# Shaping a minibinder for protoporphyrinogen oxidase

The target is protoporphyrinogen oxidase, an enzyme of heme biosynthesis. The site is a largely hydrophobic helical surface, bordered by loops and positively charged side chains.

Target sequence: MNNIIIYGSHYGATERYAKELSKETNIEAVTFKEIANVNHYDQIIYLGGLYAGGVYGMSKTLKKLKDIKSKKIIIATVGLADPKNEKNIKNIKNHMKKQLDEDIFKNAKIFHLRGAIDYSKLGFIHKTMMKALIIKIKRTSNDKKTSEDTMILETYNKKVDFVDLSSLNEILNEIIL

The starting binder has 72 residues: MFIKFTKEELEDFMEFFEELANYVDDSGDKKEKELKEVIEKLIKKLKKLLEDSGPPYELGVEELDELEKALE

Structure prediction before any mutation:
Amino acid sequence: MNNIIIYGSHYGATERYAKELSKETNIEAVTFKEIANVNHYDQIIYLGGLYAGGVYGMSKTLKKLKDIKSKKIIIATVGLADPKNEKNIKNIKNHMKKQLDEDIFKNAKIFHLRGAIDYSKLGFIHKTMMKALIIKIKRTSNDKKTSEDTMILETYNKKVDFVDLSSLNEILNEIIL
Amino acid sequence: MFIKFTKEELEDFMEFFEELANYVDDSGDKKEKELKEVIEKLIKKLKKLLEDSGPPYELGVEELDELEKALE
């Protein structure tokens, strides 16, 4: 049984979760940019940070999957908003449905984790990205703002760390070893 | 003054702004339409940079001025 942990991390929190999950399972963790052939694996655990337009790297990685029914697919999102809030979960899943083929979305076991961001550690390129995102969110009417949008505004230019490694326990219970 | 990108950084930067442009609601709001147009112009410049040169890819900092004004 070939297992892989794949992650897409802009701000470090997703990488922290991926590395802890790798330590607990002895499954190799790699960034989605380094994966050569995702179809080599029978169990795929994808962790991706939330950003404008969905889950980072998820579509590029998982659209290549074939024989979906023969595979175990676990996806964990990492966002700034409360992962237990039903409205937030609904918003995240609505975006994921747009990013994924229907058969992948229906087959996958999906989990929601809470992340971190430290603006003092962002390089110029990522600071520019976040500045642009913040301005777009500020222009979005309040009734159209998602929970993630609101938390991005509230945490702008700050250091927050909502990472809770114990949240991996549900994912560990799902992984077949 | 230039912003220097690896290929991966430039592709990530382009992808982010492509997603941001799709996130912008352009249903009749003049300011949102202008923002989307400015973002799309930046994306075109970045695509040309990726196609016409190699790493380190260099973007003049002034190429962000129009975006910064539109974001104010």
């Amino acid at each position: 049984m070939n297992n892989i942990i794949i992650y897409g991390s802009h701000y470090g929190a997703t990488e922290r979760y991926a590395k802890e999950l790798s330590k607990e399972t002895n499954i190799e963790a790699v960034t989605f940019k380094e994966i050569a052939n995702v179809n080599h694996y029978d169990q795929i655990i994808y962790l991706g940070g939330l950003y404008a337009g969905g889950v980072y790297g998820m579509s590029k990685t998982l659209k290549k999957l074939k024989d979906i029914k023969s595979k175990k697919i676990i996806i964990a999102t990492v966002g700034l908003a409360d992962p237990k809030n039903e409205k937030n979960i609904k918003n995240i899943k609505n975006h994921m449905k747009k990013q994924l083929d229907e058969d992948i979305f229906k087959n996958a076991k999906i989990f929601h984790l809470r992340g971190a961001i430290d603006y003092s550690k962002l390089g110029f390129i990522h600071k520019t990205m976040m500045k642009a995102l913040i301005i777009k969110i500020k222009r979005t009417s309040n009734d159209k703002k998602t929970s993630e949008d609101t938390m991005i505004l509230e945490t702008y230019n700050k250091k927050v760390d909502f990472v809770d490694l114990s949240s991996l326990n549900e994912i560990l219970n799902e992984i077949i070893l | 003054m230039f912003i220097k990108f690896t290929k991966e950084e430039l592709e990530d930067f382009m992808e982010f702004f492509e997603e941001l442009a799709n996130y912008v609601d352009d249903s009749g709001d003049k300011k949102e339409k202008e923002l989307k147009e400015v973002i799309e112009k930046l994306i075109k410049k970045l695509k040309k940079l990726l196609e016409d040169s190699g790493p380190p890819y260099e973007l003049g900092v002034e190429e962000l001025d129009e975006l910064e004004k539109a974001l104010e």

All structures and binding changes here are computed predictions, not measurements. Each step edits the running best, and residues belong to the binder unless assigned to the target.

## Step 1

In helix 1, Glu8 touches target Lys33, Glu15 pairs with target Lys60, Phe16 meets target Tyr51 and Met129, and Tyr23 contacts target Leu133, Lys136 and Asp149. Does changing Glu8 to Gln, Glu15 to Asp, Phe16 to Met and Tyr23 to Arg damage binding?

It does; predicted binding suffers badly. No reliable pose emerges, though losing two aromatic rings may be responsible.

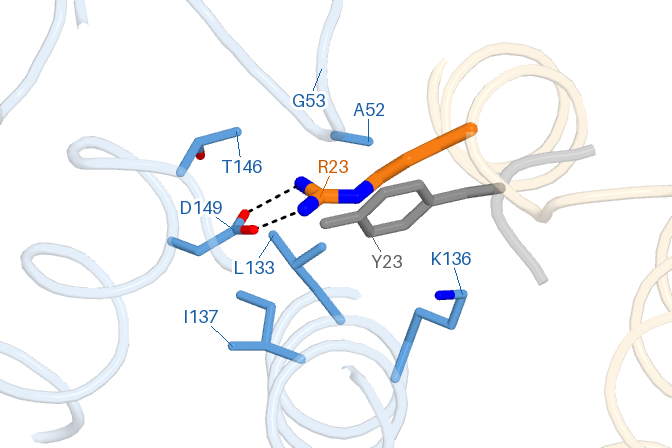
Tyr23 to Arg near target Leu133, Lys136 and Asp149, with the old side chain gray, the new orange and target residues blue. These views use one predicted model apiece and draw its polar contacts as dashes; only those that persist from model to model count as bonds in the text.

## Step 2

Glu15 pairs with target Lys60, Leu20 rests against target Ala132, Leu133 and Lys136, and Leu64 in helix 3 grazes target Thr128. If built, would a variant with Glu15 to Ala, Leu20 to Arg and Leu64 to Glu beat the running best?

Probably not; it is predicted to fall far short. Its placement is uncertain, but the new charges plausibly suit this hydrophobic surface poorly.

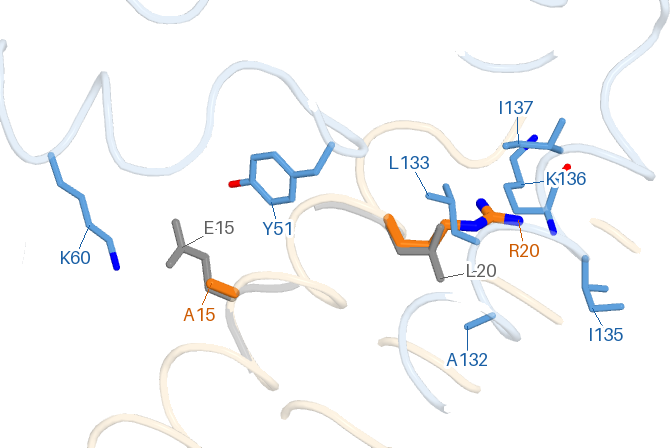
Leu20 to Arg and Glu15 to Ala, laid onto the earlier pose near target Lys60, Ala132 and Leu133.

## Step 3

Leu20 touches target Ala132, Leu133 and Lys136, while Leu50 in helix 2 and Val61 in helix 3 lack steady target contacts. Would changing Leu20 to Phe, Leu50 to Tyr and Val61 to Arg outcompete the running best?

Yes, in the prediction it would, and these edits carry forward. Phe20 covers target Ala132 and Ile135, Arg61 reaches target Phe124, and Phe17 gains target Met129. The added packing may outweigh the losses, which include Tyr23's hydrogen bond to target Asp149.

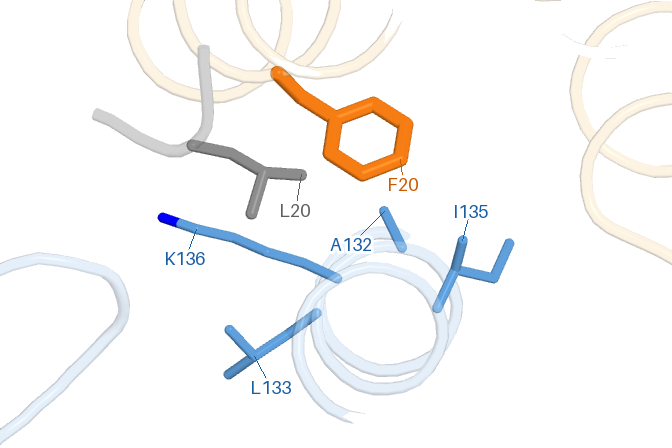
Leu20 to Phe beside target Ala132, Leu133, Ile135 and Lys136.

## Step 4

Phe13 in helix 1 lies against target Ile125, Thr128 and Met129, Glu32 in helix 2 pairs with target Arg139, and Arg61 touches target Phe124. Do Phe13 to Tyr, Glu32 to Tyr and Arg61 to Phe leave affinity intact?

No, predicted affinity drops sharply. Without a trustworthy pose, contacts cannot explain why.

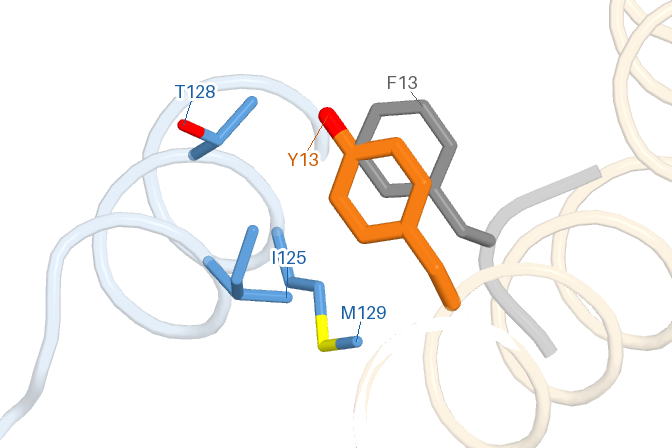
Phe13 to Tyr beside target Ile125, Thr128 and Met129.

## Step 5

Glu8 touches target Lys33, and Glu9 target Ile125. In helix 3, Glu68 brushes target Phe124, and Leu71 meets target Ala132 and Ile135. Do Glu8 to Gln, Glu9 to Leu, Glu68 to Ile and Leu71 to Met strengthen binding?

Yes, modelled binding strengthens, and all four stay. Each keeps its partners, while Leu9 adds target His126, and Ile68 and Met71 both add target Lys131. Replacing carboxylates beside hydrophobic residues probably makes this surface easier to bury.

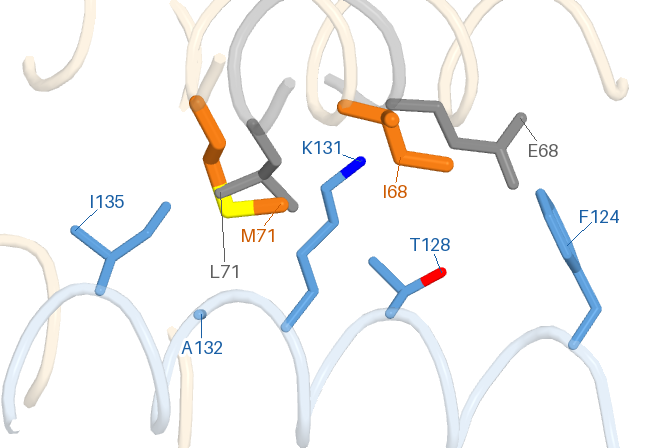
Leu71 to Met and Glu68 to Ile near target Phe124, Lys131 and Ile135.

## Step 6

Asp12 in helix 1 hydrogen-bonds to target His10 and Tyr56, and Phe16 nestles among target Ala52, Met129 and Ala132. Is there any binding penalty from Asp12 to Ser and Phe16 to Ile?

Yes, a large predicted penalty, with no dependable pose. Serine may be too short for those bonds, and branched isoleucine may replace a flat ring poorly.

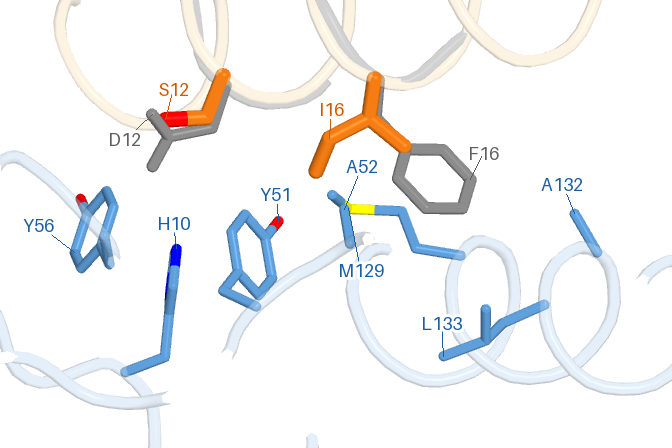
Phe16 to Ile and Asp12 to Ser, laid onto the earlier pose near target His10, Tyr56 and Met129.

## Step 7

Ile3, on the strand, touches target Phe124 and Ile125, while Phe16 meets target Ala52, Met129 and Ala132. Do Ile3 to Val and Phe16 to Gln harm binding?

They do; computed binding suffers. The binder shifts, Val3 retains only target Phe124, and Gln16 touches target His10 and Met129. Asp12 loses its hydrogen bond to target Tyr56. Phe16's ring may help hold helix 1 in place.

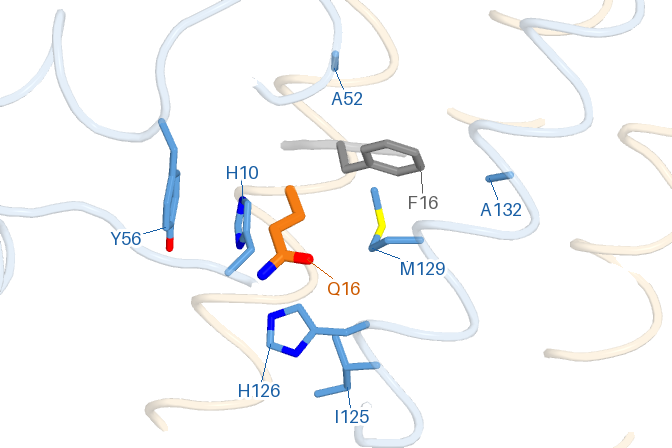
Phe16 to Gln near target His10, Ala52 and Met129.

## Step 8

Tyr23 leans on target Lys136 and hydrogen-bonds to its backbone, while Glu40 in helix 2 has no steady target partner. Assuming a variant with Tyr23 to Phe and Glu40 to Lys were built, would it beat the running best?

Most likely, by prediction, and it becomes the running best. Phe23 lies against target Lys136 and Arg139. Their long side chains can flank a ring, which may make the hydroxyl unnecessary, though Lys40 could also contribute.

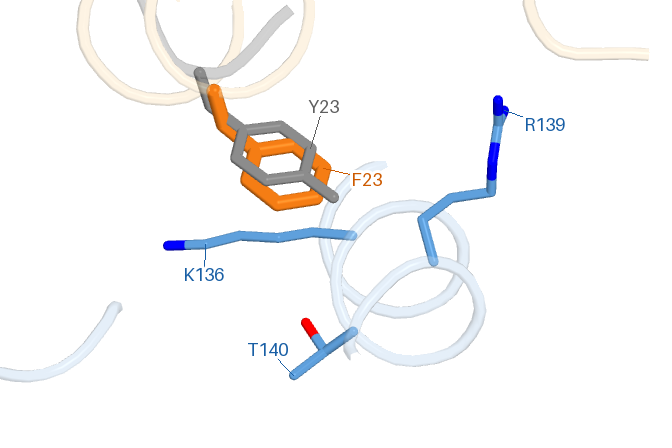
Tyr23 to Phe beside target Lys136 and Arg139.

## Step 9

Glu32 forms a salt bridge with target Arg139, and Arg61 rests on target Phe124. Would a variant with Glu32 to Gln and Arg61 to Lys outcompete the running best?

Plausibly not; they are modelled as evenly matched, so neither edit stays. Both residues still touch their partners, and the lost salt bridge appears dispensable.

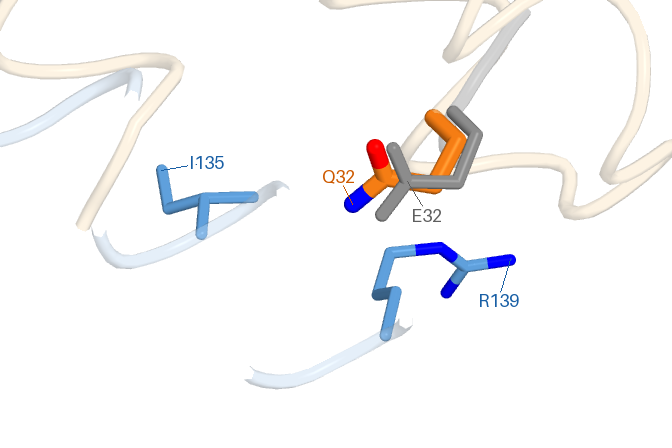
Glu32 to Gln near target Ile135 and Arg139.

## Step 10

Gln8 contacts target Phe32 and Lys33, and Phe13 covers target Ile125 and Met129. Does affinity survive Gln8 to Ser and Phe13 to Ile?

No, expected affinity falls steeply. Ser8 hydrogen-bonds to target Lys33, but Ile13 misses target Met129, and Phe17, Phe20 and Phe23 each lose some packing. Removing the ring may unsettle the whole aromatic face.

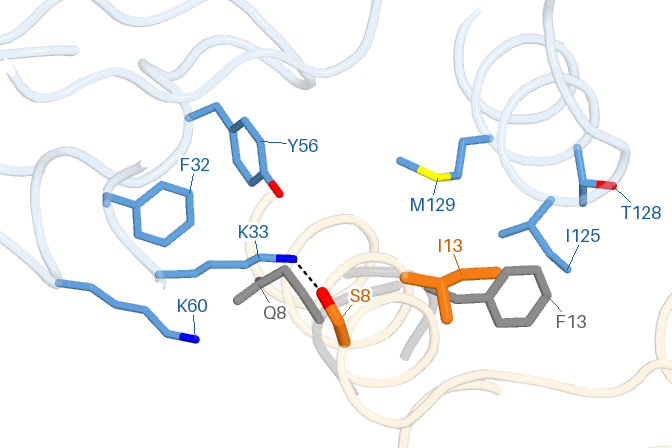
Gln8 to Ser and Phe13 to Ile near target Lys33, Ile125 and Met129.

## Step 11

Phe23 lies against target Lys136 and Arg139, and Glu32 pairs with that arginine. Do Phe23 to Ala and Glu32 to Arg strengthen binding?

No, predicted binding weakens. Ala23 loses steady contact, and Arg32 puts positive charge beside target Arg139. Lost packing and repulsion are both plausible causes.

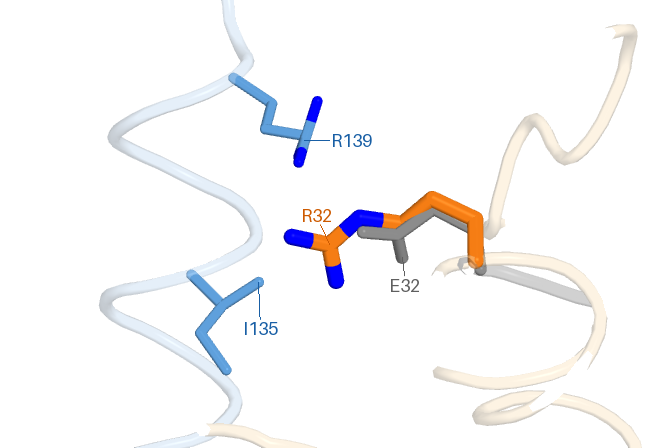
Glu32 to Arg near target Ile135 and Arg139.

## Step 12

Phe5, on the strand, touches target Ile125, and Phe13 meets target Ile125 and Met129. Is there any binding cost to changing Phe5 to Leu and Phe13 to Tyr?

Yes, a computed penalty. Both keep their partners and Tyr13 hydrogen-bonds to target Thr128, but Phe17 loses contact with that threonine. The hydroxyl may disturb close packing, or the smaller Leu5 may cover less surface.

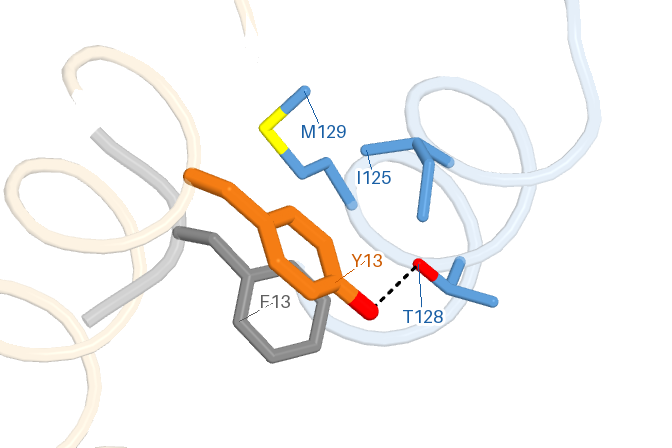
Phe13 to Tyr among target Ile125, Thr128 and Met129.

## Step 13

Ile3 contacts target Phe124 and Ile125, and Glu32 lies along target Arg139 in a salt bridge. Do Ile3 to Val and Glu32 to Asp damage binding?

They don't; predicted binding improves, and both are kept. Val3 retains both partners and Asp32 preserves the bridge, so the contacts leave the gain unexplained. Valine's presence here points toward Gln16 as the problem in step 7.

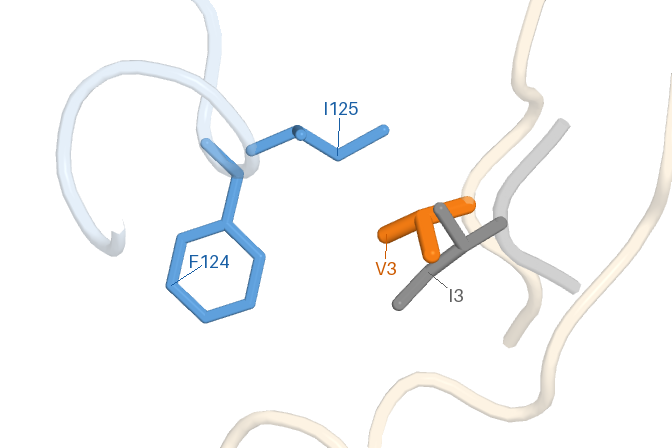
Ile3 to Val beside target Phe124 and Ile125.

## Step 14

Lys45 in helix 2 makes no lasting target contact, and Leu67 in helix 3 skims target Thr128. If made, would a variant with Lys45 to Thr and Leu67 to Phe beat the running best?

Probably not; it is expected to fall short. Phe67 settles against target Thr128, but Glu11 loses its salt bridge to target Lys60. The added bulk may strain the fit elsewhere.

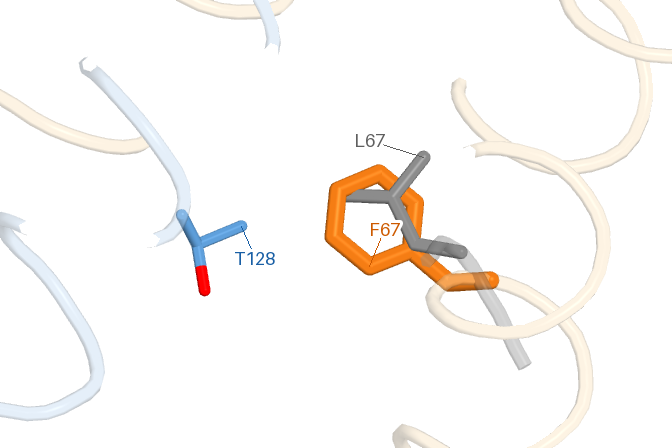
Leu67 to Phe beside target Thr128.

## Step 15

Neither Ile39 nor Lys45, both in helix 2, steadily touches the target. Would changing Ile39 to Thr and Lys45 to Thr outcompete the running best?

Plausibly not; predictions put them about level, and the running best stands. The pose shifts, with Glu15 replacing Glu11 opposite target Lys60, among other exchanges that may cancel out. This makes Phe67 the likelier cause of the loss in step 14.

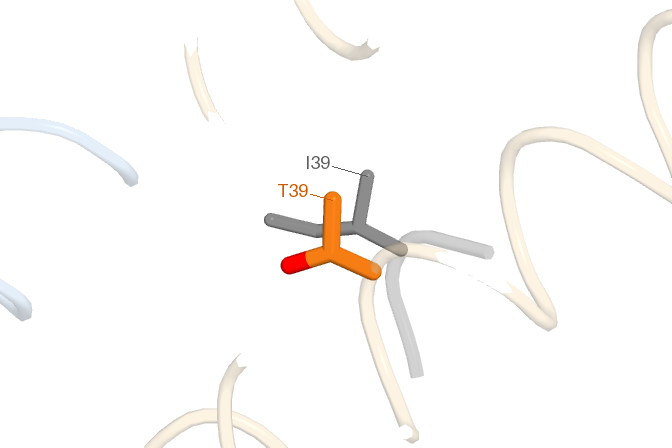
Ile39 to Thr, with the old binder laid onto the new pose and no target residue close enough to draw.

## Step 16

Asp25 in helix 1 and Ile43 in helix 2 lack steady target contacts, while Leu64 now presses against target Phe124 and Ile125. Do Asp25 to Lys, Ile43 to Thr and Leu64 to Ala leave affinity intact?

No, predicted affinity plunges, and no clear pose remains. Alanine may leave a gap at the interface, Thr43 may loosen the binder's core, or Lys25 may clash with the target's positive charges.

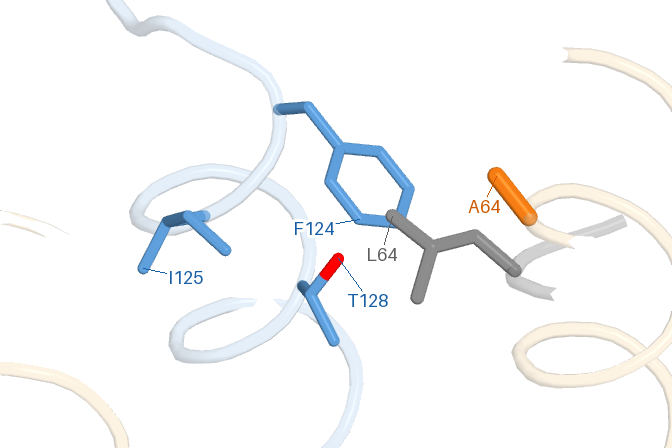
Leu64 to Ala near target Phe124, Ile125 and Thr128.

## What this target wants

The best design overall combines steps 3, 5, 8 and 13. It has a confidently modelled interface and is predicted to bind far better than the start.

Final sequence: MFVKFTKQLLEDFMEFFEEFANFVDDSGDKKDKELKEVIKKLIKKLKKLYEDSGPPYELGREELDELIKAME

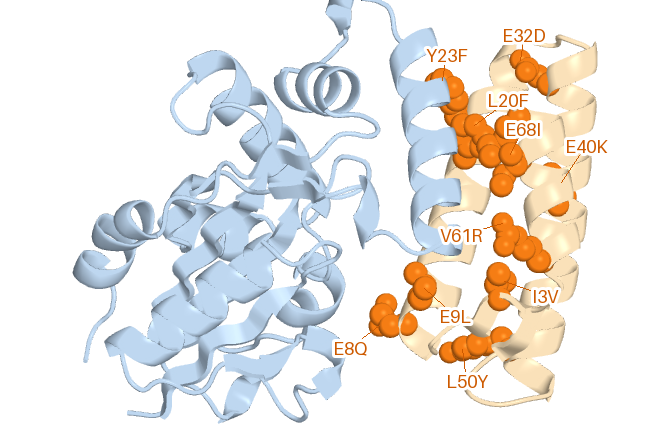
The final complex, with the target pale blue, the binder pale orange and side chains changed from the start as orange spheres.

The predictions favor phenylalanines at binder positions 13, 16, 17, 20 and 23, forming a ridge along the target helix from Ile125 to Arg139. Around target Phe124 and Ile125 they favor nonpolar cover from Val3, Phe5, Leu9, Leu64 and Ile68, joined by a long side chain such as Arg61. Met71 extends that cover to target Ile135.

At the edges, Gln8 rests on target Phe32 and Lys33, Glu11 pairs with target Lys60, Asp12 hydrogen-bonds to target Tyr56, and Asp32 pairs with target Arg139, although neutral glutamine seems tolerated at position 32.

The predictions discourage replacing Phe13 or Phe16, removing the ring at 23, shrinking Asp12 or Leu64, placing charge at 20 or 64, enlarging Leu67, and putting arginine at 32. Because the edits come in groups, each single-position preference remains an inference.